# Designing a minibinder against a mycobacterial PD(D/E)XK endonuclease domain-containing protein

Target, a PD(D/E)XK endonuclease domain-containing protein from Mycobacterium: MTHPNKQGFWEWAYGDLLSNTTRGVLAEYIVATALGIHDTKRVEWDRYDLVIGDIGVEVKSAAYVQTWKQTQLSKIVFGIRPATGWDARTDTFAESAGRSADVYVFCLLETTDPGAINPLDVAQWTFYVLPTNKLPEQNTIRLAPLIAKLGPRKCAYDELKSAIHGAAAENRGAEKRRPPSHRRP

Starting minibinder: MTEEERFTLRPAAKARILVKALKEVGLNPDKVASPKDLPLAEQKKVRKRFLKGWKEFEKWLAKQQ

Backbone model:
Amino acid sequence: MTHPNKQGFWEWAYGDLLSNTTRGVLAEYIVATALGIHDTKRVEWDRYDLVIGDIGVEVKSAAYVQTWKQTQLSKIVFGIRPATGWDARTDTFAESAGRSADVYVFCLLETTDPGAINPLDVAQWTFYVLPTNKLPEQNTIRLAPLIAKLGPRKCAYDELKSAIHGAAAENRGAEKRRPPSHRRP
Amino acid sequence: MTEEERFTLRPAAKARILVKALKEVGLNPDKVASPKDLPLAEQKKVRKRFLKGWKEFEKWLAKQQ
Repeated sequence: MTHPNKQGFWEWAYGDLLSNTTRGVLAEYIVATALGIHDTKRVEWDRYDLVIGDIGVEVKSAAYVQTWKQTQLSKIVFGIRPATGWDARTDTFAESAGRSADVYVFCLLETTDPGAINPLDVAQWTFYVLPTNKLPEQNTIRLAPLIAKLGPRKCAYDELKSAIHGAAAENRGAEKRRPPSHRRP
Repeated sequence: MTEEERFTLRPAAKARILVKALKEVGLNPDKVASPKDLPLAEQKKVRKRFLKGWKEFEKWLAKQQ
């Protein structure tokens, strides 16, 4: 019996891998693989995209090349909307405007040649890893401000695990040192 | 089914179910990078449809050995 498994999965989905939604799911899989995550019991639509140990990770993706006919390459914009996330297990609502993840990973599919692009080739991706507490209170960020203003660690696939652990430590150290800024009596 | 096959099958199922959920709400999956980037009202609509499909996938997957 033919099963829609890994043998046929990428061939069946290959044309759709450039769609923003499908590429976003692929980016999550790429980061999970880099982290050695083989979790088969993950709760979908939770506070974070991935968990390693006690580190929550949010994954974002973008690409210059898209599924539609382009007259010019896409501008790179990442969504960073603060989570009003819902913990389905506890039915709890985090404080408004909060971001539950410790780390954001911004995955950019850099290849600009439509004839050579292959989202399954991890060498075609660049990753920008950022402690969550460095994100501004806004819904989107373009690539240039991300790099120039927020100082993420730019890395290749093989460096992802180290970068994520480093960013998580930085995020947690900063969180501990900051007094609640919304209380000024 | 091996644990590696289960792990590999999950992203394929997630992508299909999410694409279907977005279309049912009237959104273009080619242009939505993440449902979490949508305004909250749209997130709730997409989430509801996604979780329904995901529960069916999880039931199917649990029966595979």

All structures and changes in binding described here were predicted by computer, not measured in the lab.

## The binder's loop and the target's strands

The first variant carried S34->D in the binder's loop, where serine only grazed target K60. It came out ahead in the prediction and became the parent sequence. Aspartate formed a salt bridge with K60, and binder D37 gained a hydrogen bond to the backbone of target R81. These gains apparently outweighed the cost of bringing a negative charge near target D49 and E58.

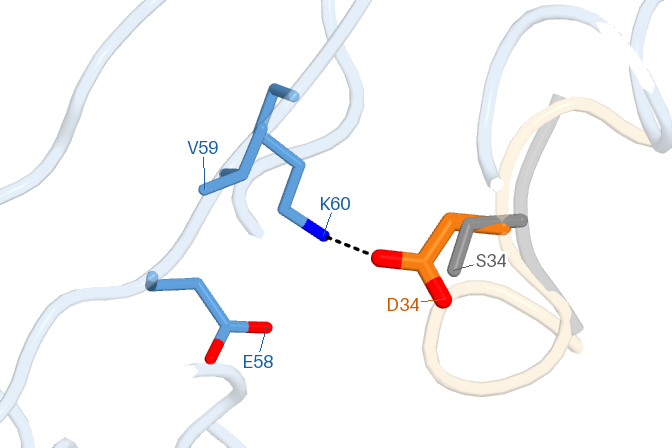
S34->D beside target E58, V59 and K60, with the old side chain in gray, the new one in orange and target residues in blue. Dashes in these pictures mark polar contacts in a single prediction; a bond that most other predictions lack is treated as absent in the text.

In the same loop, K36->H replaced a lysine that formed salt bridges with target D49 and E58. The prediction put this variant behind the parent sequence. Histidine hydrogen-bonded to target E58 and the backbone of D46, but the salt bridges were gone. Shorter and mostly uncharged, it was probably a poor partner for this acidic patch.

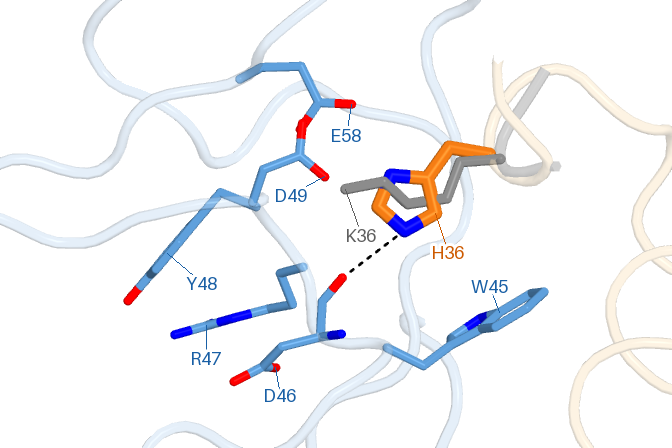
K36->H with target W45, D46, R47, Y48, D49 and E58.

## Contacts along the first helix and the loop

P11->F changed a proline in the binder's first helix that rested against target Y29. This variant finished ahead in the prediction, so the parent sequence now carried S34->D/P11->F. Phenylalanine reached target V25, E28 and A32 as well as Y29, and binder T8 gained a hydrogen bond to Y29. The ring likely filled a largely nonpolar surface that proline had left uncovered. Removing a proline may also have steadied the helix.

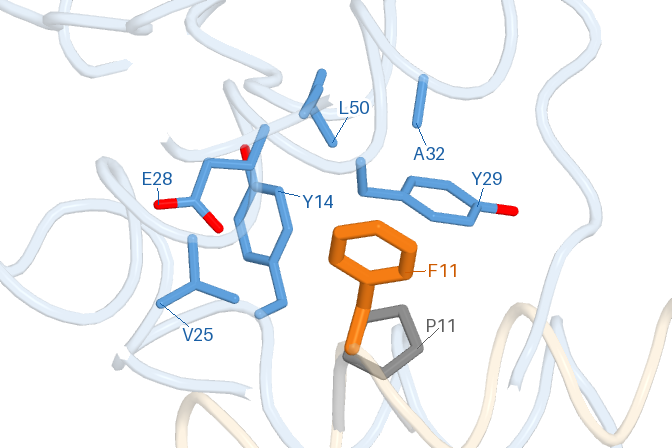
P11->F among target Y14, V25, E28, Y29, A32 and L50.

Binder R10 lay against target T40 and hydrogen-bonded to its backbone. With R10->H, the prediction was about level with the parent sequence, which was kept. Histidine touched target T40 and V43 without the hydrogen bond, and binder K14 lost its salt bridge to target E44. Either the new contact compensated, or those polar links contributed little.

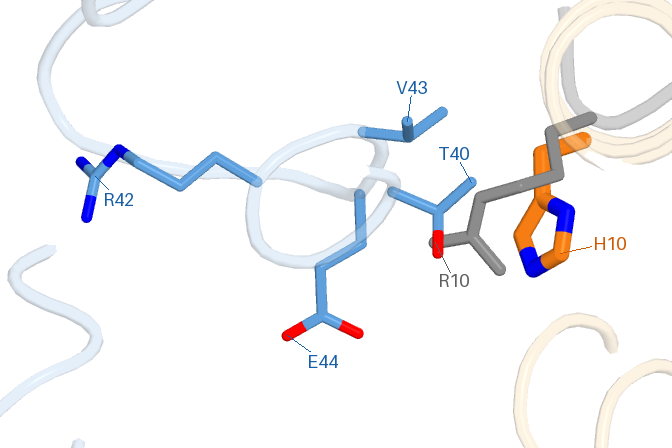
R10->H near target T40, R42, V43 and E44.

K36->N put a neutral amide in place of the loop lysine that paired with target D49 and E58 and bonded to the D46 backbone. The variant fell behind in the prediction and was dropped. Asparagine only brushed the surrounding target residues, and the salt bridge from binder K14 to target E44 also disappeared. Together with the histidine result, this suggested that position 36 needed lysine's reach, its positive charge, or both.

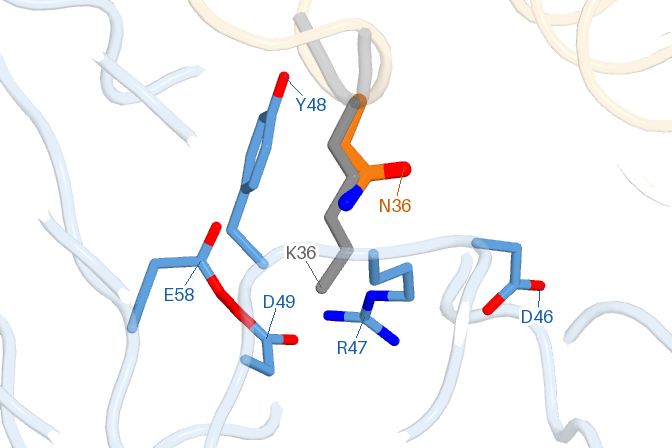
K36->N with target D46, R47, Y48, D49 and E58.

Farther along the binder's loop, L38->Y replaced a leucine that had only slight contact with target R81. The prediction hardly moved, and leucine stayed. Tyrosine was just as distant from R81, so its ring probably had little to engage. Elsewhere, binder D30 lost its contacts with target T67 and W68, while binder R16 gained contact with target A13.

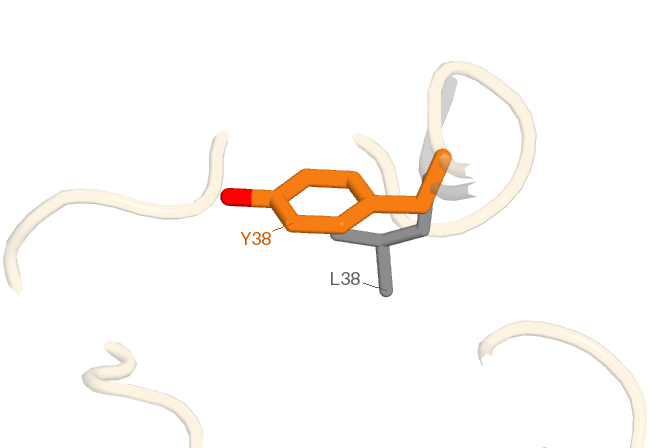
Close-up of the binder replacement L38->Y.

A12->P altered a first-helix alanine that touched target F9. The variant drew level in the prediction and was not carried forward. Proline contacted target F9, W10 and Y14, but binder F7 and T8 lost interactions with target Y29, and binder F11 lost contact with target A32. Gains on one side of the helix may have offset losses on the other.

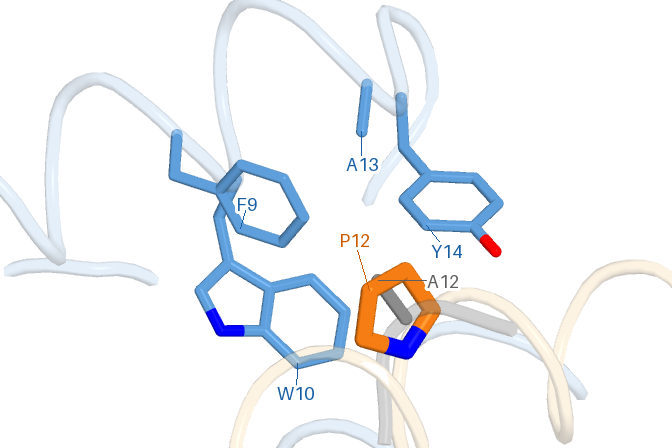
A12->P beside target F9, W10, A13 and Y14.

Binder F7 spread its ring across target Y29, A32, I37 and H38. The replacement F7->S left the predicted standing essentially unchanged, and the parent sequence was retained. Serine kept only the H38 contact, which binder E4 now shared. The contacts did not readily explain why so large a loss was tolerated, although binder F11 still covered part of the same surface.

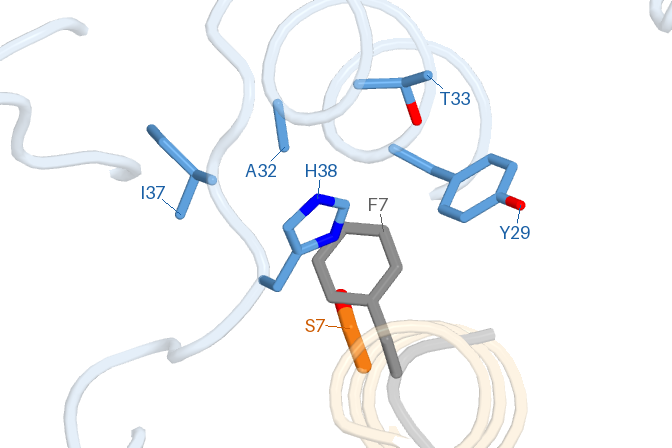
F7->S with target Y29, A32, T33, I37 and H38.

In the binder's loop, K31->Q exchanged a lysine that leaned on target W68. Neither this variant nor the parent sequence pulled ahead in the prediction, so lysine remained. Glutamine merely skimmed target N20 and W68. Unlike K36, this lysine had no salt bridge to the target to lose, which may explain the tolerance.

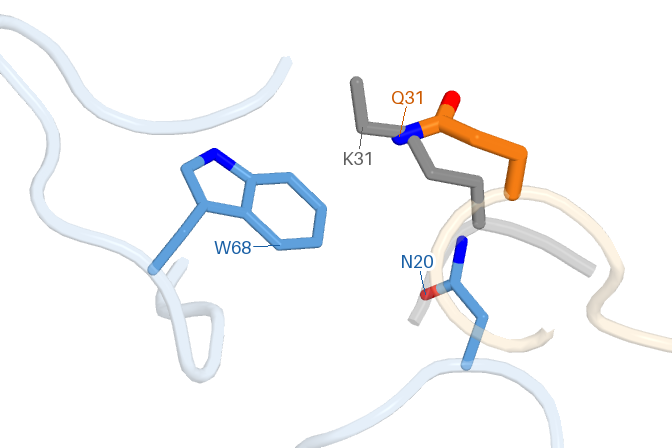
K31->Q near target N20 and W68.

R10->S shortened the first-helix arginine that contacted target T40 and bonded to its backbone. The prediction showed no clear difference, and the replacement was set aside. Serine scarcely reached T40. Since histidine had also been tolerated, the binder's hold on T40 seemed dispensable.

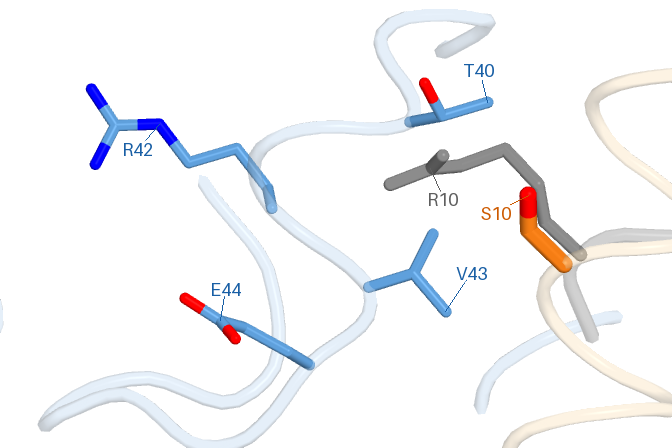
R10->S near target T40, R42, V43 and E44.

## The loop beside target N20

Binder A33 sat loosely near target N20, T21, G24 and S61. A33->P came out about even in the prediction and was not adopted. Proline settled against target N20, and binder D30 gained a hydrogen bond to target S19. The loop evidently had room for the ring, but these additions may have been too small to matter.

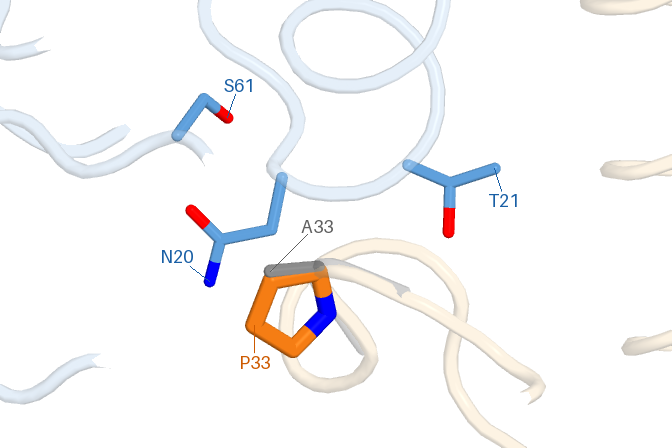
A33->P with target N20, T21 and S61.

D30->Q replaced a binder aspartate that hydrogen-bonded to target T67, touched W68 and bonded through its backbone to N20. In the prediction it ran level with the parent sequence, which stood. Glutamine lay against target S19 and T67, while the backbone still bonded to N20. Such main-chain bonding can survive a change of side chain, which perhaps made this position forgiving.

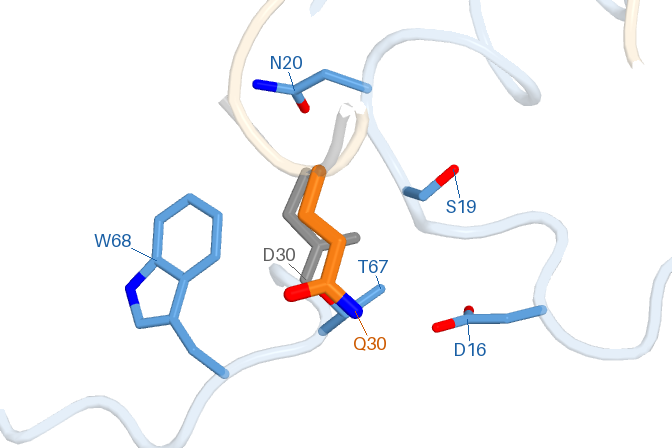
D30->Q among target D16, S19, N20, T67 and W68.

## The binder's helices

F7->Y added a hydroxyl to the binder ring that covered target Y29, A32, I37 and H38. The predicted result was a near tie, and phenylalanine was kept. Tyrosine retained contact with target Y29 and H38 and hydrogen-bonded to T33 and the I37 backbone. New hydrogen bonds often only repay the cost of displacing water, and the serine variant had already suggested that little depended on this side chain.

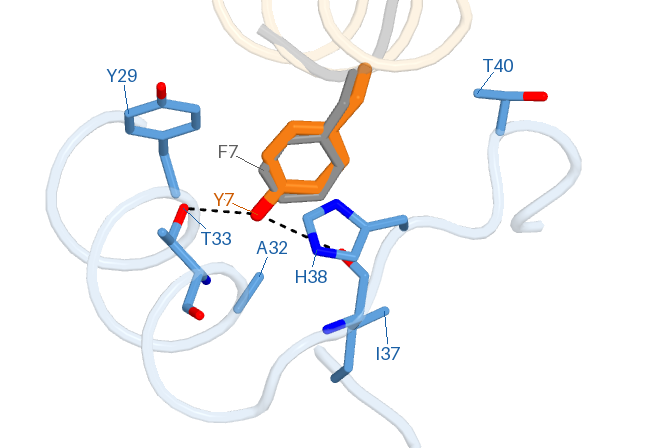
F7->Y with target Y29, A32, T33, I37, H38 and T40.

A15->L enlarged a first-helix alanine nestled against target T22 and V25. This variant came out behind in the prediction and was discarded. Leucine touched target T21 as well, but binder V19 lost contact with T21, binder F7 with target H38, and binder R10 lost its bond to target T40. The bulkier side chain probably shifted the helix away from a close fit.

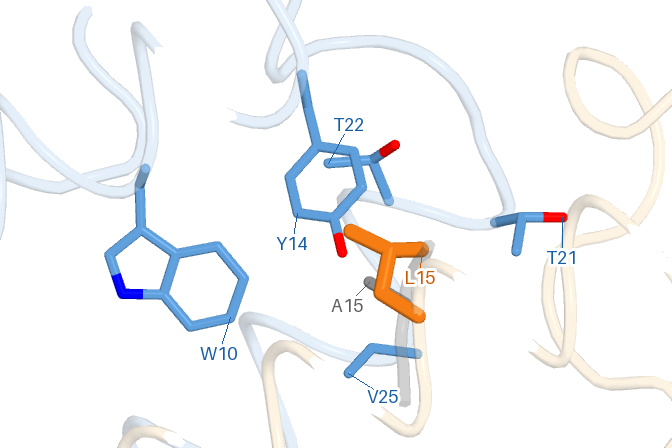
A15->L among target W10, Y14, T21, T22 and V25.

One helical turn earlier in the binder, A12->W replaced the alanine next to target F9. The variant was neither ahead nor behind in the prediction, and alanine stayed. Tryptophan met target Y14 instead of F9. Having accepted both proline and tryptophan, position 12 appeared less confined than position 15.

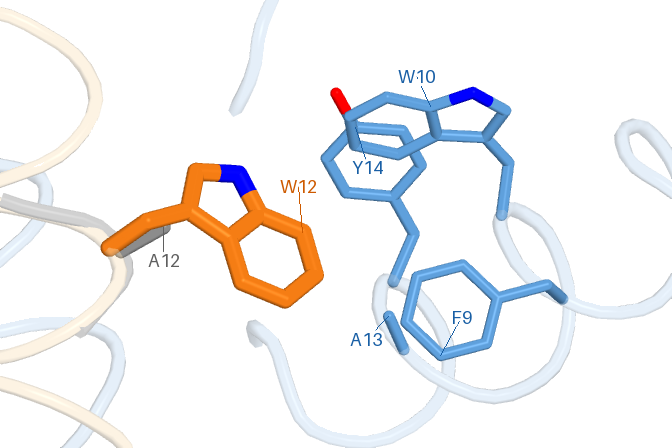
A12->W beside target F9, W10, A13 and Y14.

In the binder's second helix, W54->E replaced a tryptophan resting on target E44. The prediction placed it alongside the parent sequence, which remained unchanged. Glutamate formed a salt bridge with target R42, while binder K14 lost its contact and salt bridge with target E44. One ion pair may simply have been traded for another.

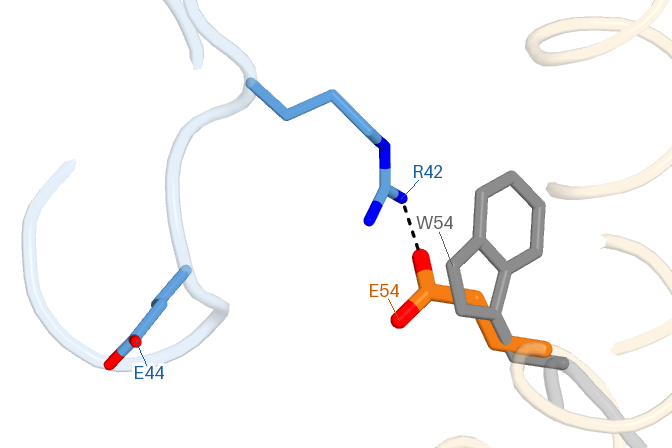
W54->E with target R42 and E44.

## The interface as a whole

The best design carried S34->D/P11->F. It came out far ahead of the starting minibinder in the prediction, and its interface was modelled with confidence.

Final sequence: MTEEERFTLRFAAKARILVKALKEVGLNPDKVADPKDLPLAEQKKVRKRFLKGWKEFEKWLAKQQ

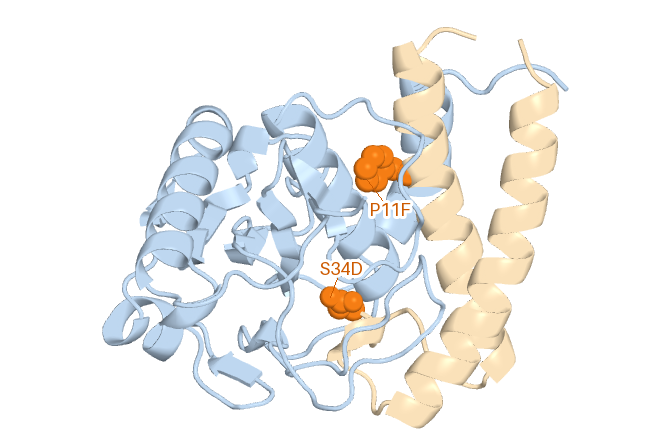
The final complex, with the target in pale blue, the binder in pale orange and the side chains that differ from the start as orange spheres.

In the binder's loop, the predictions favored matched charges: aspartate at position 34 facing target K60, and lysine at 36 reaching target D49 and E58. In the first helix, they favored matched sizes: a large nonpolar ring at position 11 over target V25, E28, Y29 and A32, and a small alanine at 15 against target T22 and V25.

The modelled interface also used backbone bonds from binder P29 and V32 to target T21, a salt bridge from binder D37 to target K60, and contacts from binder P35, V46, R47 and F50 to target W45. None of these positions was varied, so their importance remained untested. Binder positions 7, 10, 12, 30, 31, 33, 38 and 54 tolerated the individual replacements tried, without a clear predicted gain.

For this target, the predictions favored keeping D34, K36, F11 and A15 in the binder, and avoiding a shorter, neutral side chain at position 36 or added bulk at position 15.